# Tuning a minibinder against phosphoribosyl-ATP pyrophosphatase

The target was phosphoribosyl-ATP pyrophosphatase from Alphaproteobacteria.

Target sequence: MSDAIQRLYAKVTLERGGNPKTSRTAKLFADGRTKIAKKLIEEASEVSLECVASNRDEVIHESVDLLYNWIVLLSEMGIRPAEIWHEMERREAEYGIAGKLPKSDNGNGNGNDSPCTGKKKAVGRP

Starting minibinder: QYSESYLRARRRFVRRIEARNLSPAQKRLLLEPFERAMAPFRHPNFPPDPDDDAEGERRLARRAQ

A model of the two together, with the target as the first chain:
Amino acid sequence: MSDAIQRLYAKVTLERGGNPKTSRTAKLFADGRTKIAKKLIEEASEVSLECVASNRDEVIHESVDLLYNWIVLLSEMGIRPAEIWHEMERREAEYGIAGKLPKSDNGNGNGNDSPCTGKKKAVGRP
Amino acid sequence: QYSESYLRARRRFVRRIEARNLSPAQKRLLLEPFERAMAPFRHPNFPPDPDDDAEGERRLARRAQ
């Protein structure tokens, strides 16, 4: 799975120099990050629509479109997928995601240490 | 006065919502968050994007399947 995302990221990034008239990906990059951000919202909204309508197969199809546009956005921002995985691993180490996902009502493993993970660490945002 | 790009995207999404025979409450739950998230693109100077219409038509064709 991670390998497929890496391959998609590489292909999308290579399309950045392509011809916007013949490559939709190249057109997204030529249009710029504000348009890329708009497309992501549109795709996320389509996933939500199909979820509410109970259309499981269409959720899968729209999720592929959402994933593609998310990867385009990451490439536009110069963010590699590994940076996302690293942040997920960091949060798992702090929260113990498998054992204590911070949820209010669904997991019974959630203590009530509400701000314990809170920004106590100097994540700061680089 | 909203940008043409936003109005096209909104019209496309509303058309998709109406095609699903959802309750009025469900339609509001879908549309209101879309409109809020799209606020940055409403300004009248936001450039038109002809691909907005083409993209919506491809989705409709796919789902008519």

Nothing here was measured: every structure and binding effect is a computational prediction.

## The hydrophobic strip and its charged edges

With R12L, F13W, F46M and R63V in place in the binder, predicted binding fell. In the parent, meaning the best design so far, R12 formed a salt bridge with target E42, and R63 with target E50, E58 and E62. Losing those charges plausibly hurt, but the variant could not be placed reliably on the target, and no single replacement could be blamed.

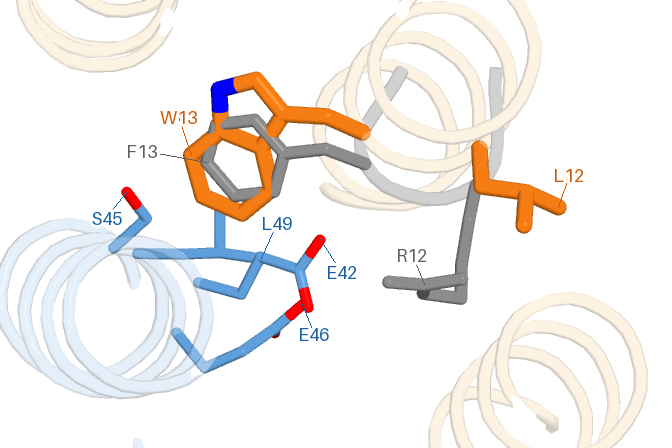
Binder replacements F13W and R12L, with old side chains in gray, new ones in orange, and target E42, S45, E46 and L49 in blue. Each close-up shows one of several predicted models, with close polar atoms joined by dashes; only those that persist from model to model count as bonds in the text.

Let's talk about F41Y, which left modelled binding about the same. The parent's phenylalanine, in helix 2, lay against target T34, A37, K38 and I41. Tyrosine kept T34 and K38 and hydrogen-bonded to the K38 backbone, apparently an even trade for the lost nonpolar contact. The parent stayed.

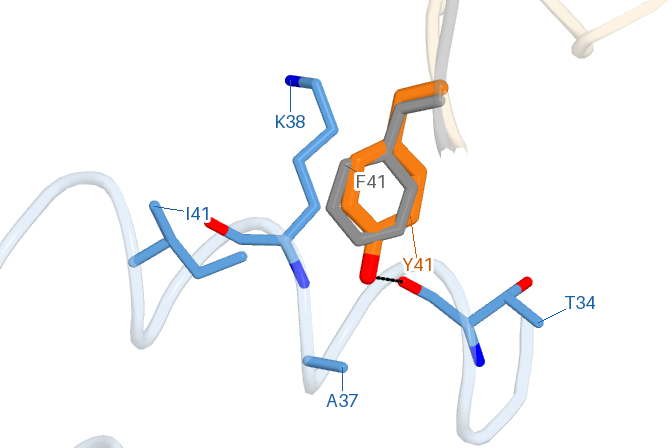
Binder F41Y beside target T34, A37, K38 and I41.

The binder was next modified through L22W and R58Y, and its predicted affinity fell. Its loop residue L22 had rested on target V52 and A53, while R58 in helix 3 sat near the like-charged target R24. Tryptophan may have been too bulky, though no dependable model of the complex emerged to show it.

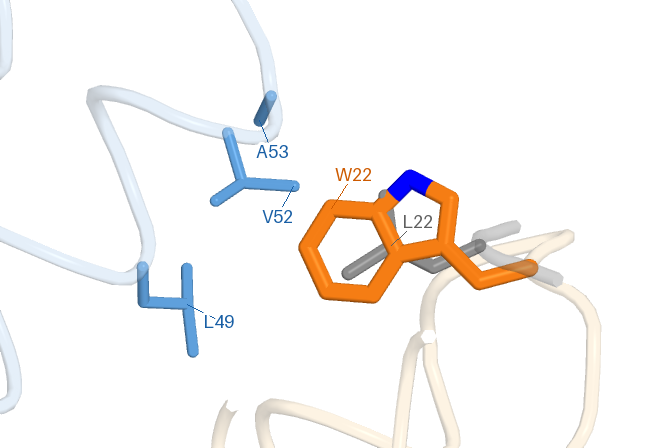
Binder L22W beside target L49, V52 and A53.

Swapped into the parent, M38I impaired predicted binding. The methionine in helix 2 had nestled against target K38 and I41. The variant's placement was uncertain, but this lone replacement suggested that a flexible, unbranched chain fitted better than one branching near the backbone.

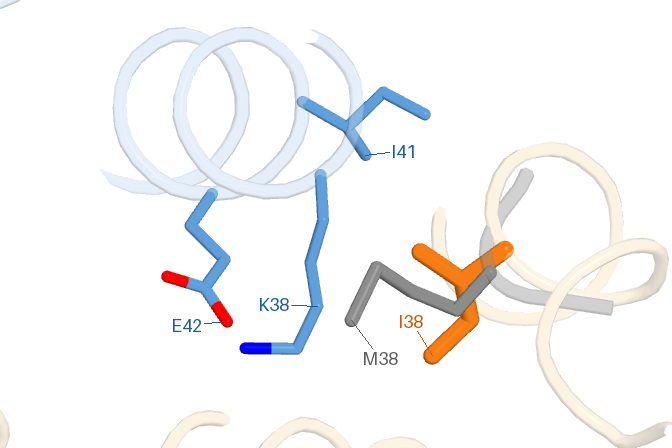
Binder M38I with target K38, I41 and E42.

In terms of binding, R16V, R20D, F41A and R63L were predicted to make the binder inferior to the parent. These arginines had all paired with target E50, so the variant stripped positive charge from an acidic patch and added an aspartate, besides losing the binder's F41 ring. Any of this could have mattered, and no trustworthy bound structure resulted.

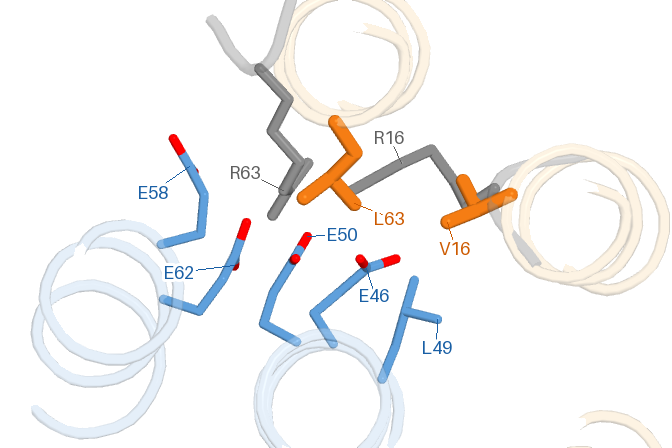
Binder R63L and R16V, overlaid on the parent's pose, with target E46, L49, E50, E58 and E62.

## The loops and the tail

Given L22P and F46D, the variant was expected to roughly match the parent as a binder. Proline gave up the contact with target V52 and A53. Aspartate exchanged the ring's packing against target T34, K35 and K38 for a salt bridge to K38, while binder D52 switched from that lysine to target K35 and K39. New charge pairs may have offset lost packing. Neither replacement was kept.

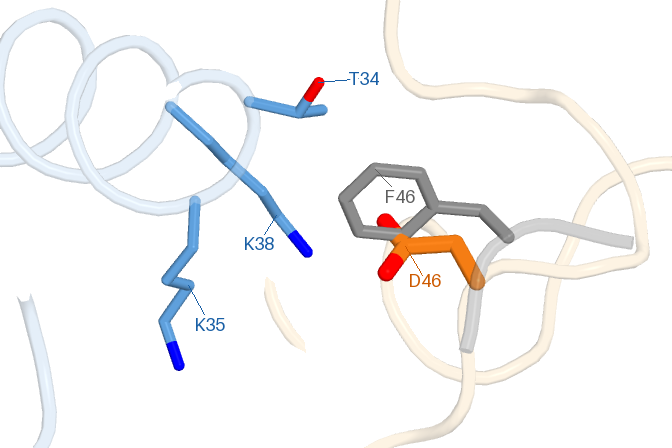
Binder F46D near target T34, K35 and K38.

With R62H in place, computed binding stayed level. The binder's tail lost its salt bridge to target D65, while its P48 backbone gained a hydrogen bond to target K35. The bridge seemed dispensable or compensated for, and the parent was retained.

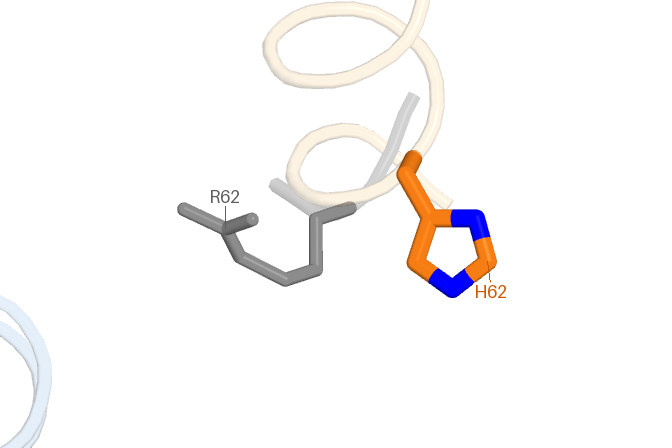
Binder R62H, with the parent overlaid on the variant's pose.

Consider R11D, P44I, G56N and A64P, which together helped predicted binding greatly. None of the original residues had steadily touched the target. Now P64 in the tail settled against target N55 and E58, and loop residue I44 grazed target T34, while D11 and N56 made no lasting contact. Binder D52 and R59 gained salt bridges to target K39 and D65, respectively, although binder S5 and D52 let go of target K38. Proline may have steadied the tail, but its contribution was not isolated. This variant became the parent.

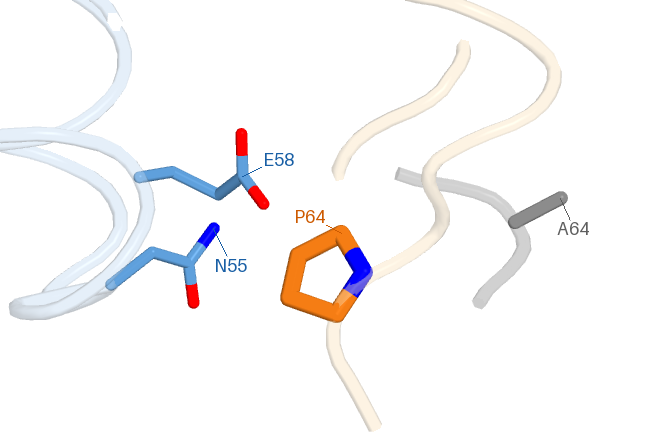
Binder A64P near target N55 and E58, with the parent overlaid on the variant's pose.

## Around the second and third helices

Modified through P33S and F34W, the binder rose in predicted affinity, and both replacements were carried forward. In helix 2, S33 made no steady contact, and W34 only brushed target S45, where phenylalanine had leaned on both E42 and S45. Binder M38 gained contact with target E42, while binder A37 eased off target I41. These shifts did not clearly explain the gain.

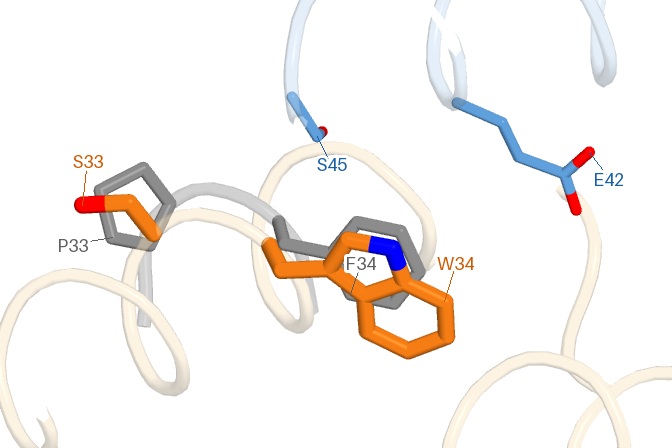
Binder F34W and P33S with target E42 and S45.

Introduced into this parent, L22W and E55D severely impaired modelled binding. Tryptophan reached target L49 as well as V52 and A53, but binder R16 lost its packing against target E46 and L49, and binder F13 slipped off E46. In helix 3, D55 paired with target R24 instead of K39. Both variants containing W22 fared worse, hinting that the large ring disturbed its neighbors, though it was never tested alone.

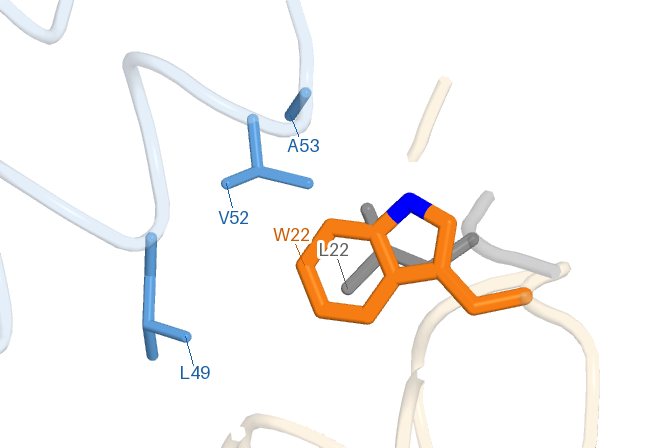
Binder L22W against target L49, V52 and A53.

For binding the target, F41Q and R62K made a variant predicted to be far inferior to the parent. Glutamine kept only target K38 from the ring's footprint, giving up T34, A37 and I41. Lysine did not maintain the salt bridges that binder R62 by then made with target E58 and E62. Since R62H had been tolerated earlier, the ring was the likelier loss, although that comparison involved a different parent.

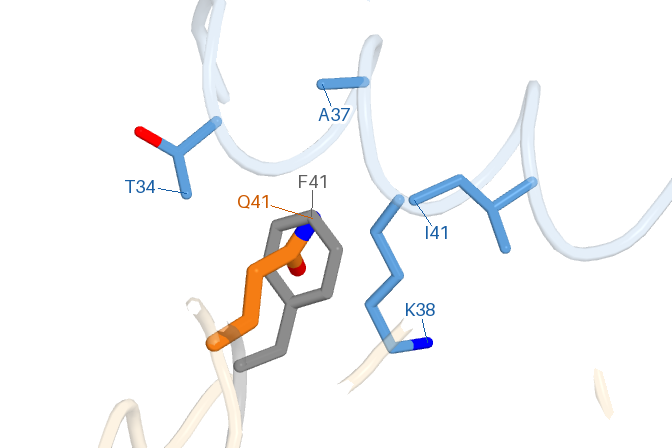
Binder F41Q with target T34, A37, K38 and I41.

Once A37G and E55Q went in, the parent was outperformed in predicted binding, and both were kept. Binder E55 had paired with target K39 but sat close to the negative target E43. Neutral glutamine hydrogen-bonded to both, plausibly removing repulsion while preserving a polar link. Glycine, like the alanine before it, only skimmed target I41, and binder F41 lost contact with that residue.

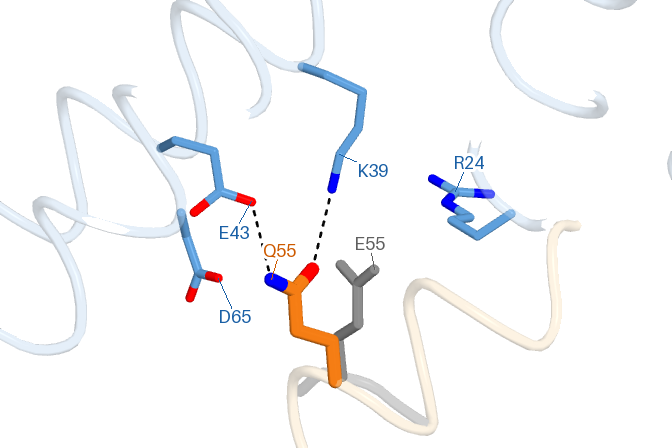
Binder E55Q among target R24, K39, E43 and D65.

## The lysine patch and beyond

With M38D, F41W, D49W and D51E in place, predicted binding fell sharply, leaving no reliable bound arrangement. Aspartate put a charge where binder M38 had lain against target K38, I41 and E42, and D49W removed a loop carboxylate that had paired with target K27 and K35. Either could have been costly, as could the larger ring at binder position 41.

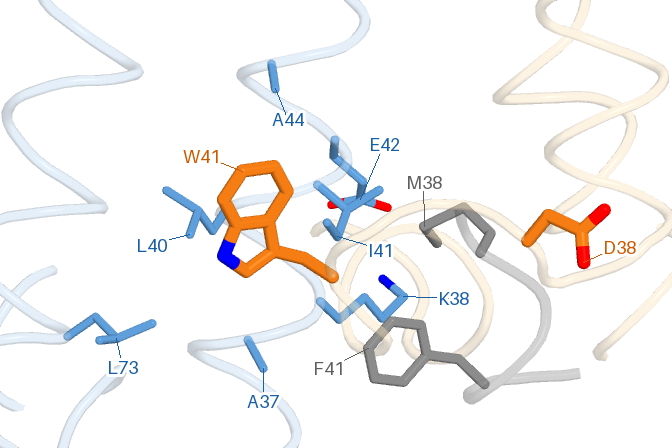
Binder F41W and M38D, overlaid on the parent's pose, with target residues including A37, K38, I41 and E42.

Now take A9W and D49E, which hurt computed binding badly. Tryptophan in helix 1 pressed against target K38, which alanine had hardly reached. The longer glutamate kept the salt bridge to target K35 but not K27, and binder D52 lost its own bridge to K35. Disruption of this charge network may have outweighed the added packing.

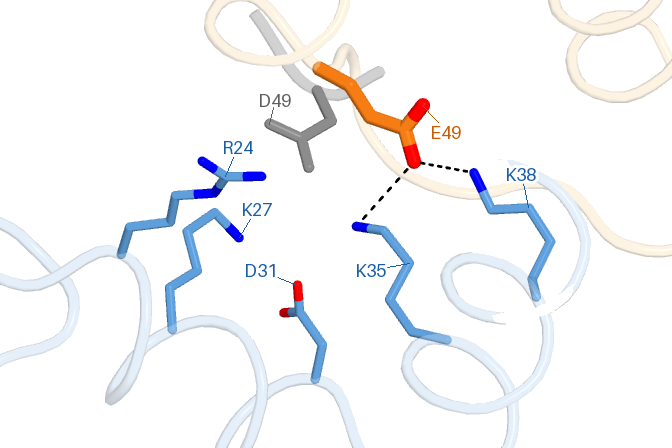
Binder D49E with target R24, K27, D31, K35 and K38.

The binder was then altered through L29A alone, and its predicted affinity rose, making this the new parent. Neither side chain at this helix 2 position steadily touched the target, though binder R20 gained contact with target A53. Alanine favors helices and may have acted indirectly, but the contacts offered little explanation.

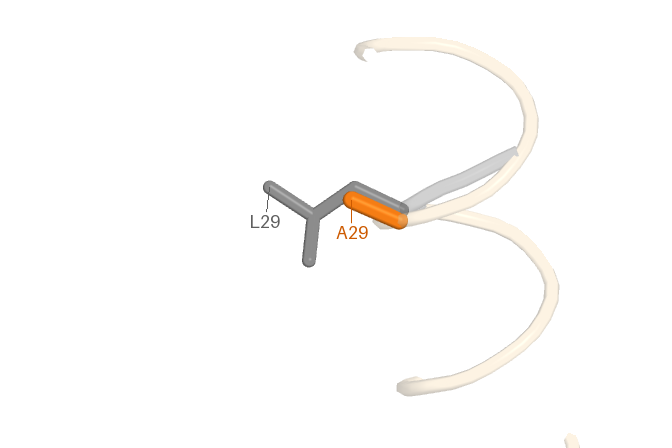
The L29A replacement in the binder.

Placed in the parent, F46E did not appreciably alter predicted binding and was not kept. Glutamate traded the ring's contacts with target T34, K35 and K38 for a salt bridge to K38, and binder I44 settled onto target T34. As in the F46D variant, charge pairing seemed able to stand in for packing.

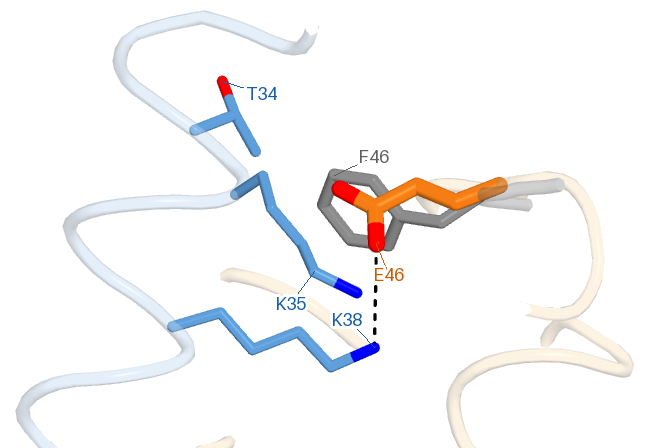
Binder F46E near target T34, K35 and K38.

In terms of predicted binding, R12K, R16H, Q26V and F46N left the variant far inferior to the parent. In helix 1, K12 lost the salt bridge to target E42, and H16 made hydrogen bonds to target E46 and E50 in place of salt bridges. V26 still touched target V52, while N46 only grazed target K35 and K38. Losing arginine's reach and charge pairing was a plausible cause, alongside the weaker loop contact.

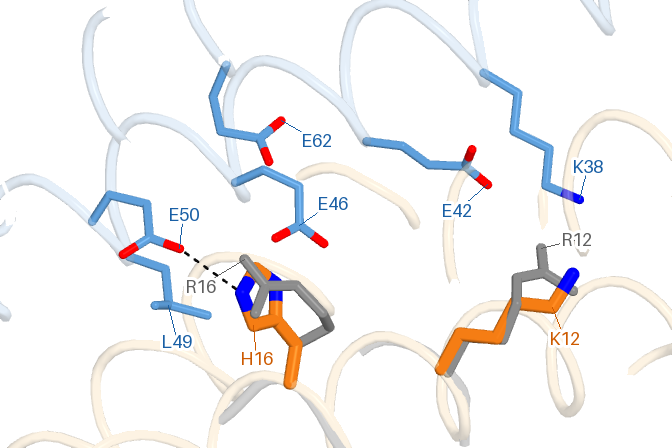
Binder R16H and R12K with target K38, E42, E46, L49, E50 and E62.

## The whole interface

The best design was the L29A variant, which also carried R11D, P33S, F34W, A37G, P44I, E55Q, G56N and A64P. It was predicted to bind far better than the start, with a confidently modelled interface.

Final sequence: QYSESYLRARDRFVRRIEARNLSPAQKRALLESWERGMAPFRHINFPPDPDDDAQNERRLARRPQ

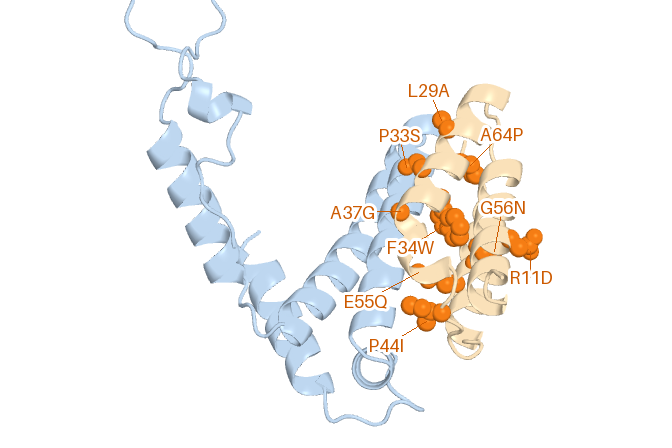
The final complex, with the target in pale blue, the binder in pale orange, and side chains that differ from the start as orange spheres.

The predictions favored arginines facing the target's acidic surface: binder R12, R16 and R20 along target E42, E46 and E50, and binder R59 among target E43, E46, E62 and D65. Beside them, nonpolar binder F13, L22 and L30 covered the target from S45 to A53, while flexible M38 and aromatic F41 covered it from T34 to E42. Several of these roles rested on contacts or combined replacements alone.

Near target K35 and K39, the models favored aspartates at binder positions 49 and 52, and accepted phenylalanine or an acid at 46. Neutral glutamine at 55, between opposite target charges, proline at 64 and alanine at 29 all accompanied predicted gains. The changes to avoid, by these predictions, were branching or charge at binder position 38, tryptophan at 22, loss of the ring at 41, and replacement of the arginines at 12 and 16.